Researcher: The target is serine acetyltransferase from Actinomycetes: MSKPYVSPQISSGRQSSGRPTVLRRHGVEGIGILRRRLRGLDDMLGAYQKRDPAARSKIEILLLYPGVHATLLHRASHSLWMHGLRFTARLLSQVGRHLTGIEIHPGARIGARLVIDHGMGIVIGETAEIGDDVLMYHGVTLGGTAKGHGKRHPTVGNNVLLGCGSTVLGPVTIGDGAQVGAGAVVLHDVPAGQTAVGVPSHLRHR

The starting design is a 70-residue minibinder: GDDDDDDDEDKQLKRRLAIVAFLLALELAMAFVEKVKKNGGKIDKDMIKAGTENFKAVADLAKEIAKRFR

Computed backbone of the complex, before any changes:
Amino acid sequence: MSKPYVSPQISSGRQSSGRPTVLRRHGVEGIGILRRRLRGLDDMLGAYQKRDPAARSKIEILLLYPGVHATLLHRASHSLWMHGLRFTARLLSQVGRHLTGIEIHPGARIGARLVIDHGMGIVIGETAEIGDDVLMYHGVTLGGTAKGHGKRHPTVGNNVLLGCGSTVLGPVTIGDGAQVGAGAVVLHDVPAGQTAVGVPSHLRHR
Amino acid sequence: GDDDDDDDEDKQLKRRLAIVAFLLALELAMAFVEKVKKNGGKIDKDMIKAGTENFKAVADLAKEIAKRFR
Repeated sequence: MSKPYVSPQISSGRQSSGRPTVLRRHGVEGIGILRRRLRGLDDMLGAYQKRDPAARSKIEILLLYPGVHATLLHRASHSLWMHGLRFTARLLSQVGRHLTGIEIHPGARIGARLVIDHGMGIVIGETAEIGDDVLMYHGVTLGGTAKGHGKRHPTVGNNVLLGCGSTVLGPVTIGDGAQVGAGAVVLHDVPAGQTAVGVPSHLRHR
Repeated sequence: GDDDDDDDEDKQLKRRLAIVAFLLALELAMAFVEKVKKNGGKIDKDMIKAGTENFKAVADLAKEIAKRFR
């Protein structure tokens, strides 16, 4: 590591009497764990602003937007889940469902800057994976196929749009940049950049 | 009638602030746990002091937000 930083400067202090401090002007210095987490929150709030330019401030989004609340609760429930506190994780997830209308199983893995619009009626299953910069509307289901253990819920890539009320079932992949139309029922992979629309059901007889 | 002047908007603001304060406290708790894990499971006085200061900062932020909303 040869050099101090390449980054930060707040107050440099090396070395006064027994309390060394290595800070200079802010900007790019060693950042603690909490600062990193708060930066992630700020990035998420910024993603909401980019999607809705009429949103007045990040504070308003933090106070009112249920998708932000659900995501923050999920980070905690996921941490509890990964540390083996599975009942507590599921309890917290259900509190989040009650408060926001959004159900995210603690096992789901969710990337950065997920934007959830409205949100009521969303269900995200235990083995779902969601990449970065996804936009998801209300009523979306990332559901599993029937019984079994292991990966059985969808994997959603980066920069995906999931239209309201769409249902993606099973361990299918929604590729980067793909879109799923409102109300669509997706049972097979969607290649990157493609758009899936429509429902697959049909009457067997009449 | 309009009897309750603690009007519904003030109650809703306080509830929203409580929810946000709780969510931020969860982030602080997760950061503290991660720091303890990086410290080999040990908790020392500097970590407790930093955690206390961070909680106070969240409380101060909530108060400032409450002042800006009417």

Where does it sit?

Modeller: On a mostly helical surface that includes the target's L34, L63 and L73 and its basic R36, R37 and R75. Binder helix 1 makes most of the starting contacts. All structures and binding changes here are computed predictions, not laboratory measurements.

Researcher: Round one pairs L17W with M30H in helix 1. Binder L17 touches target L63, and M30 lies against target R75, A76 and S79. What happens?

Modeller: The variant ranks far worse and has no reliable pose. Rigid rings may fit poorly where aliphatic chains sat, though neither mutation is isolated. The starting design remains the parent sequence, the best so far.

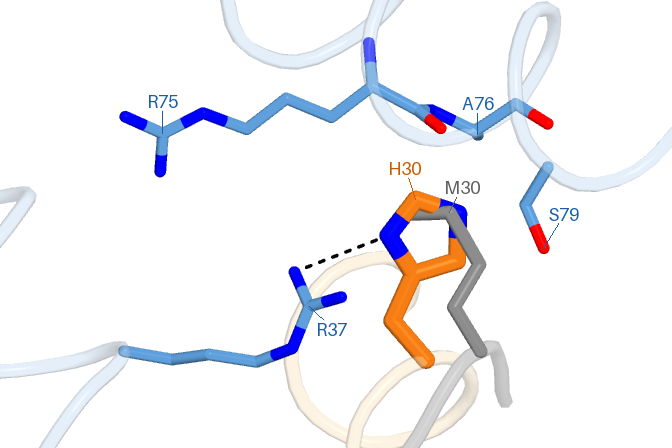
Binder M30H, with the old side chain gray, the new one orange, and target R37, R75, A76 and S79 blue. Only one of the repeated predictions is pictured each time, with dashes for its possible hydrogen bonds; the text goes by what most predictions agree on, which may be fewer bonds.

Researcher: What about E27P with R68I? Binder E27 forms salt bridges with target R37 and R75 and touches L72; R68, in binder helix 2, grazes target I59.

Modeller: Predicted affinity falls sharply, and the binder cannot be placed with confidence. Proline removes the charge and probably disturbs helix 1, although R68I may contribute.

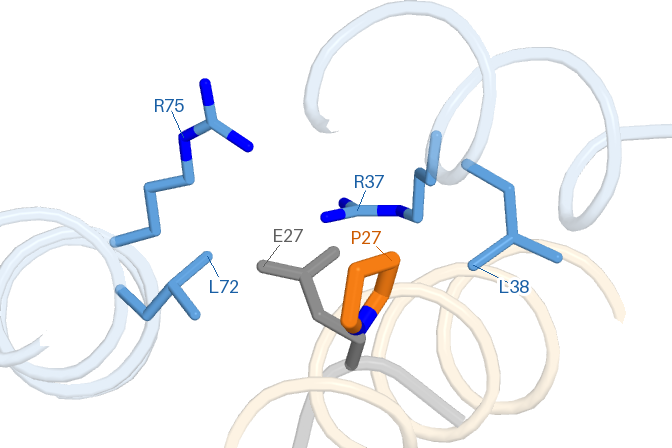
Binder E27P, overlaid on the earlier pose, with target R37, L38, L72 and R75.

Researcher: And V20R alone? This helix 1 valine rests on target L62 and L63.

Modeller: It is predicted to be very harmful, leaving no dependable pose. A long, charged side chain probably cannot be accommodated against those leucines.

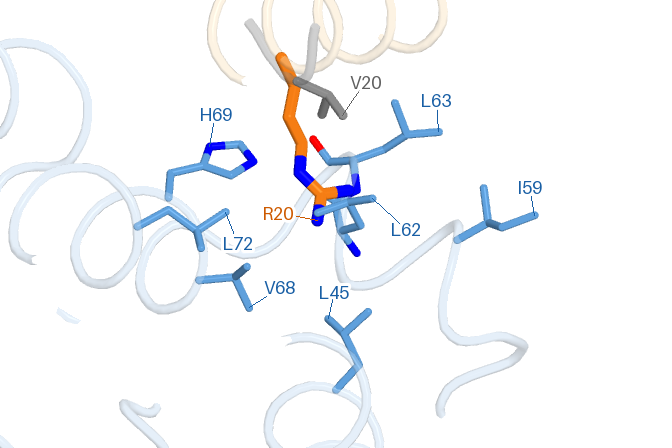
Binder V20R, overlaid on the earlier pose, with target residues including L62, L63 and H69.

Researcher: F22V changes a helix 1 ring that contacts target L73. How does it fare?

Modeller: Predicted binding is essentially unchanged, and the parent sequence stays. Valine makes no lasting target contact, suggesting that the ring's contact is dispensable.

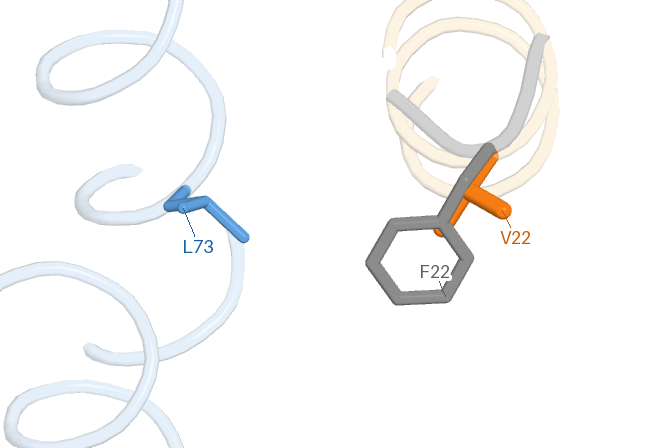
Binder F22V beside target L73.

Researcher: Next come L17M and A31G, where the old residues touch target L63 and L34, respectively.

Modeller: The pair ranks far worse, with no convincing placement. Glycine removes a packing methyl group and may loosen the helix, but the loss of binder L17 could also matter.

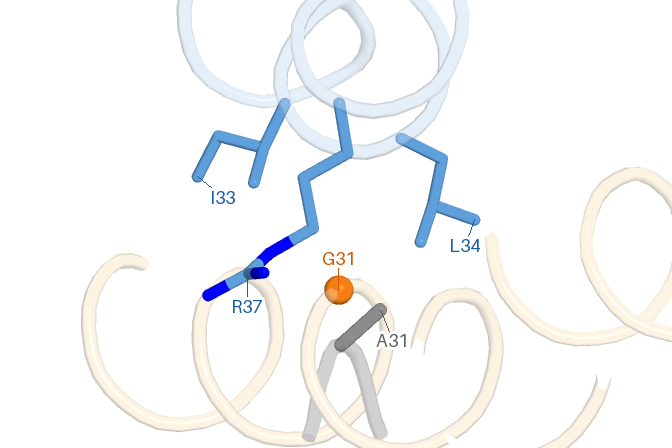
Binder A31G with target I33, L34 and R37.

Researcher: What of K38R in helix 1 and I65E in helix 2? K38 brushes target I33, and I65 brushes target I59.

Modeller: Predicted binding is reduced, so neither is kept. Both new side chains engage those isoleucines more closely, but putting charge against hydrophobic surface may cost more than the contact gains.

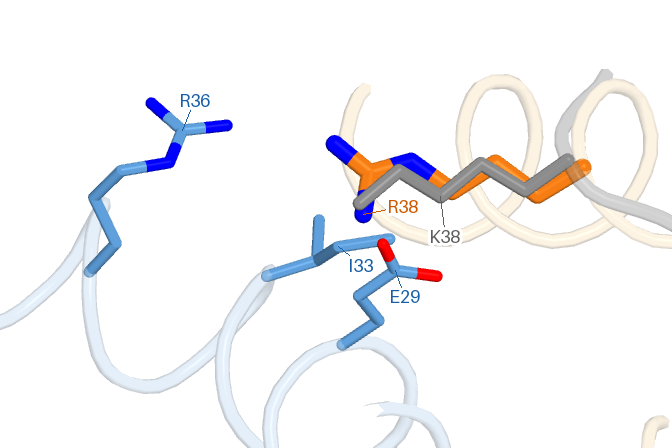
Binder K38R with target E29, I33 and R36.

Researcher: M47V alters a helix 2 residue with no consistent target contact. What is the result?

Modeller: Predicted affinity rises sharply, and this becomes the parent sequence. V47 has no consistent contact either. Elsewhere, binder M30 gains target R37 and binder V58 gains target L34, while binder E27 loses target L72 and binder L28 loses target L34. The helices may settle differently, but the contacts do not clearly explain the gain.

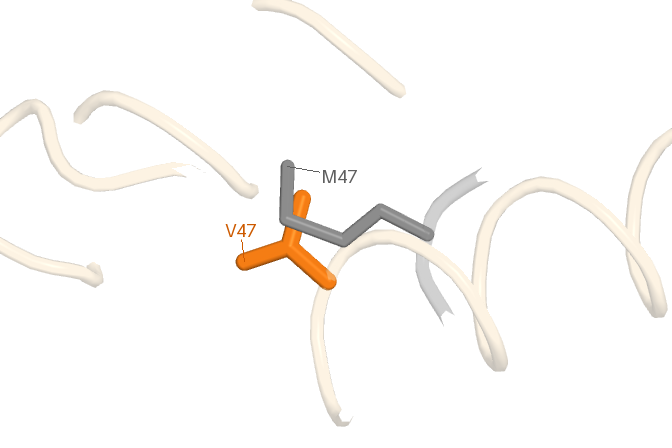
Binder M47V, with no target residue near enough to draw.

Researcher: On that background, what does E27R do? Binder E27 pairs with target R37.

Modeller: Predicted binding is greatly reduced, and no reliable pose emerges. Reversing the charge likely turns attraction into repulsion. Together with the proline variant, this suggests that the acid matters.

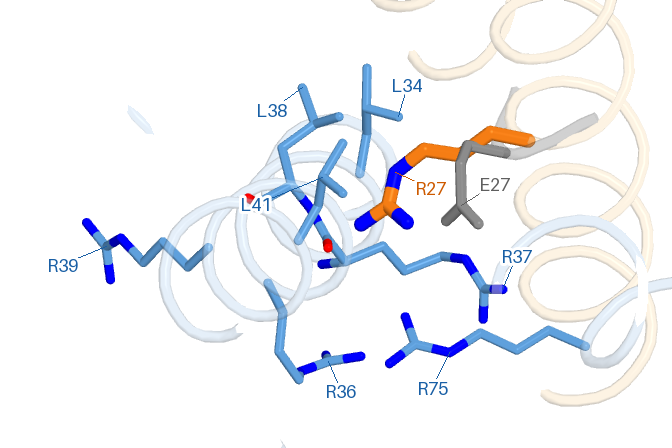
Binder E27R, overlaid on the earlier pose, with target residues including R36, R37 and R75.

Researcher: How about I19L with K35L in helix 1? I19 contacts target H69, and K35 contacts target I33.

Modeller: The variant ranks better, and both mutations join the parent sequence. L19 retains target H69, L35 covers target G30 and I33, and binder F22 eases off target L73. Leucine plausibly suits the nonpolar patch better than lysine, though either mutation could be responsible.

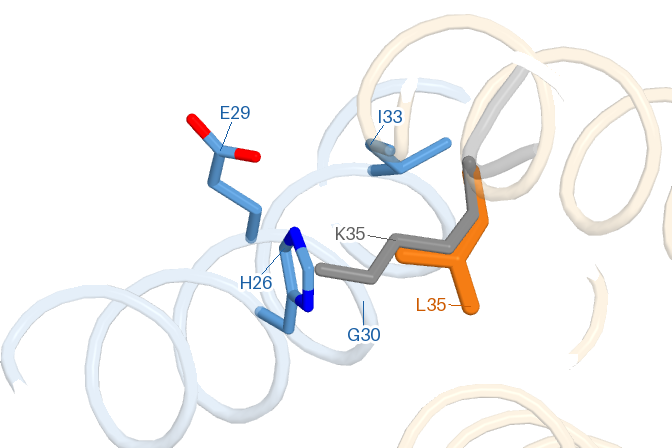
Binder K35L with target H26, E29, G30 and I33.

Researcher: Now take L35V with N39I. L35 lies on target G30 and I33, while N39, also in helix 1, has no stable target partner.

Modeller: Predicted affinity falls steeply, and the binder's placement becomes uncertain. Valine may be too short for the patch, and both new residues are beta-branched, which could weaken the helix.

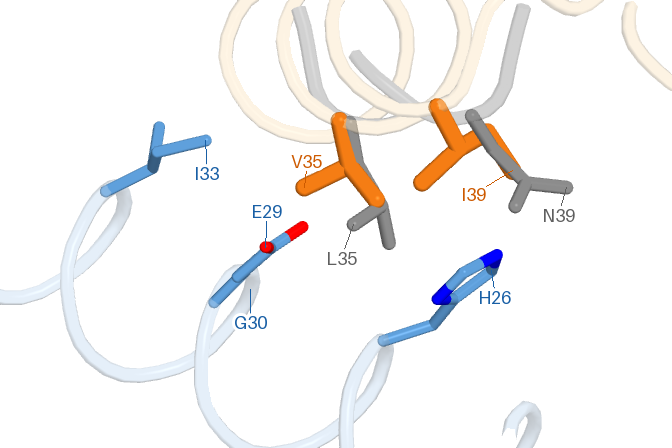
Binder L35V and N39I with target H26, E29, G30 and I33.

Researcher: And N39Q with E53I? N39 again lacks a stable partner, and E53 in helix 2 just reaches target I31.

Modeller: This ranks far worse. Q39 hydrogen-bonds to target H26 and E29, and binder L35 gains target E29, but I53 has no lasting contact and binder M30 loses target R75. The new bonds may come at the expense of packing, or E53I may carry the cost.

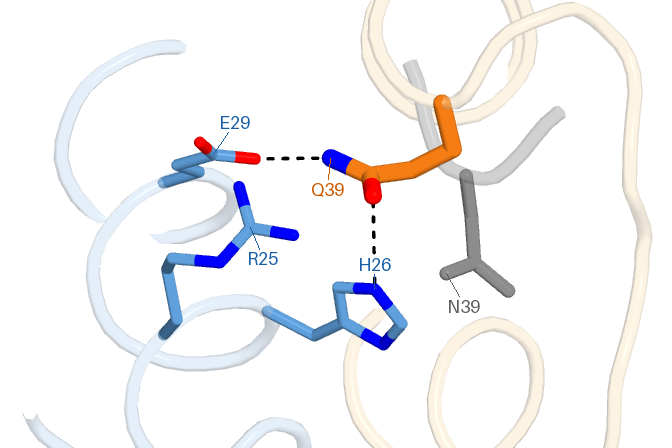
Binder N39Q with target R25, H26 and E29.

Researcher: This round combines F22I and L35F. F22 only skims target L73, and L35 sits on target G30 and I33.

Modeller: The pair is predicted to be strongly harmful. I22 has no regular contact, while F35 adds target H26 and E29. However, binder N54 loses target L34 and its hydrogen bond to the target G30 backbone, and binder R68 loses target I59. Since valine is tolerated at 22, the likelier cause is the bulky ring displacing helix 2.

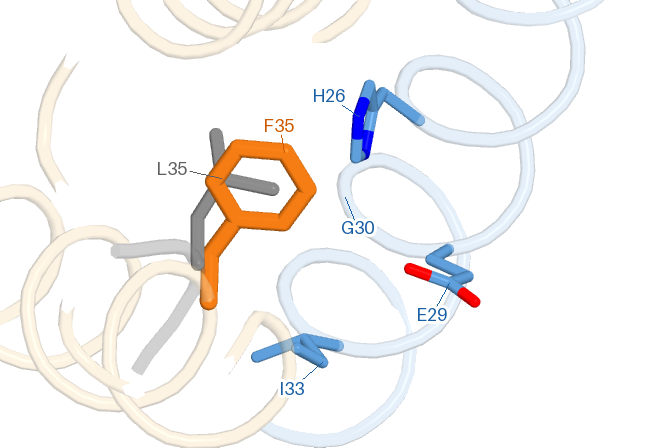
Binder L35F with target H26, E29, G30 and I33.

Researcher: What does F55V do? This helix 2 residue has no consistent target contact.

Modeller: It is predicted to be harmless, ranking about the same, and is not carried forward. Valine also stays off the target, and binder A31 loses target L34 at little apparent cost.

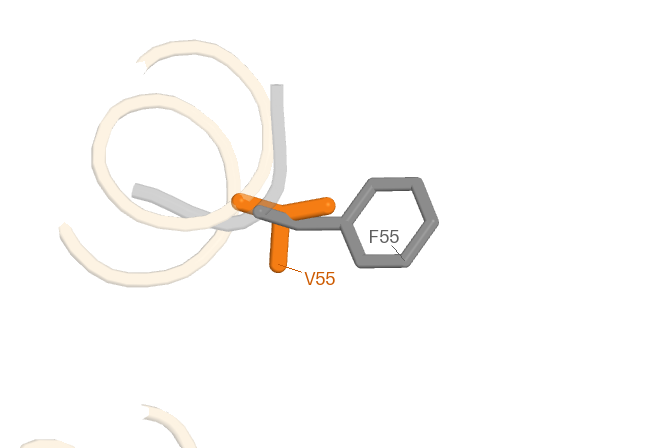
Binder F55V, with no target residue within drawing range.

Researcher: Consider L23N with M30W in helix 1. L23 contacts target H69, L72 and L73; M30 contacts target R37, R75, A76 and S79.

Modeller: Predicted binding is much reduced, with no trustworthy pose. Asparagine puts a polar group into a largely hydrophobic contact, and tryptophan may crowd its neighbours. Either could explain the drop.

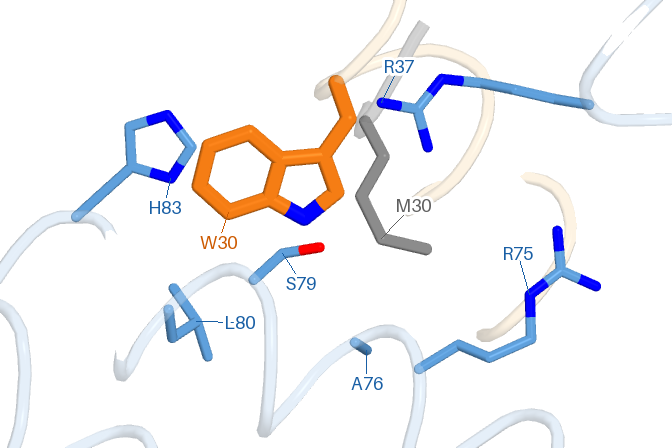
Binder M30W with target residues including R37, R75, A76 and S79.

Researcher: And L28A with F69Y? L28 in helix 1 now has no persistent target contact; F69 in helix 2 rests on target I59 and L63.

Modeller: Predicted binding is improved, and both are kept. Y69 retains the ring's partners, and A28 lightly touches target L34. Binder A31 gains target I33 and binder D46 gains target H26, while binder E27 loses a salt bridge to target R75. The smaller alanine may let the helices reseat, but its effect cannot be separated from tyrosine's.

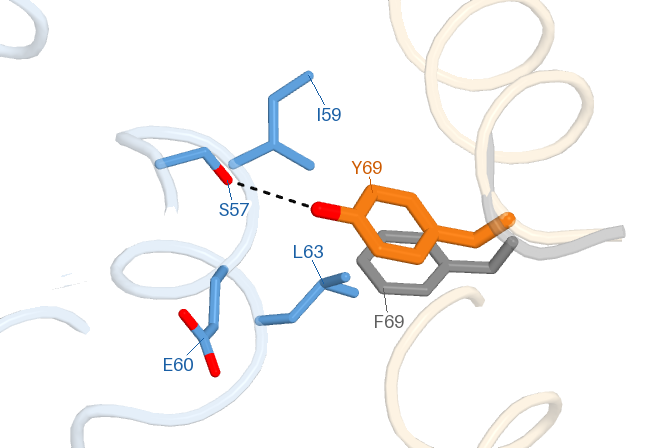
Binder F69Y with target S57, I59, E60 and L63.

Researcher: Which design is best overall?

Modeller: That one, carrying I19L, L28A, K35L, M47V and F69Y. It ranks far better than the start and has a confidently predicted interface: GDDDDDDDEDKQLKRRLALVAFLLALEAAMAFVELVKKNGGKIDKDVIKAGTENFKAVADLAKEIAKRYR

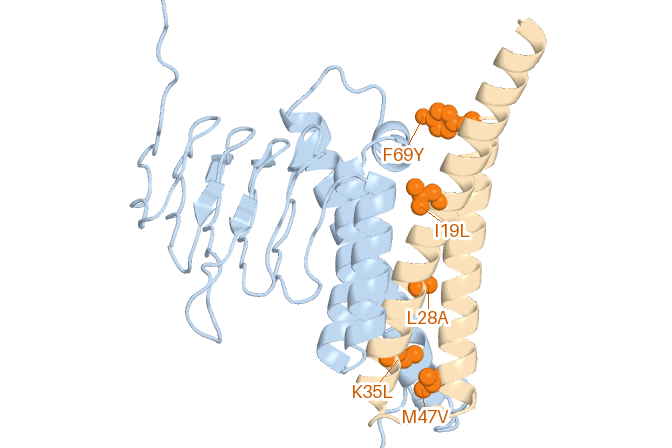
The final complex, with the target pale blue, the binder pale orange and side chains changed from the start as orange spheres.

Researcher: What does this target want from a binder?

Modeller: The predictions favor an aliphatic face on helix 1: L17 and V20 against target L63, L19 and L23 around target H69, and L26 and M30 around target A76. Binder A31 and a medium-sized L35 cover target I33, while the acids E27 and E34 pair with target R37 and R36. Helix 2 contributes N54's amide at the target G30 backbone, V58 at target L34, and an aromatic ring at 69 against target I59 and L63. Valine is preferred to methionine at binder 47, which touches target H26 in the final design, while the rings at binder 22 and 55 appear dispensable.

The predictions disfavor arginine at binder 20 or 27. Paired mutations argue, less certainly, against proline or glycine within helix 1, a polar residue at 23, rings at 30, and valine or phenylalanine at 35. Extra contacts alone do not guarantee higher predicted affinity.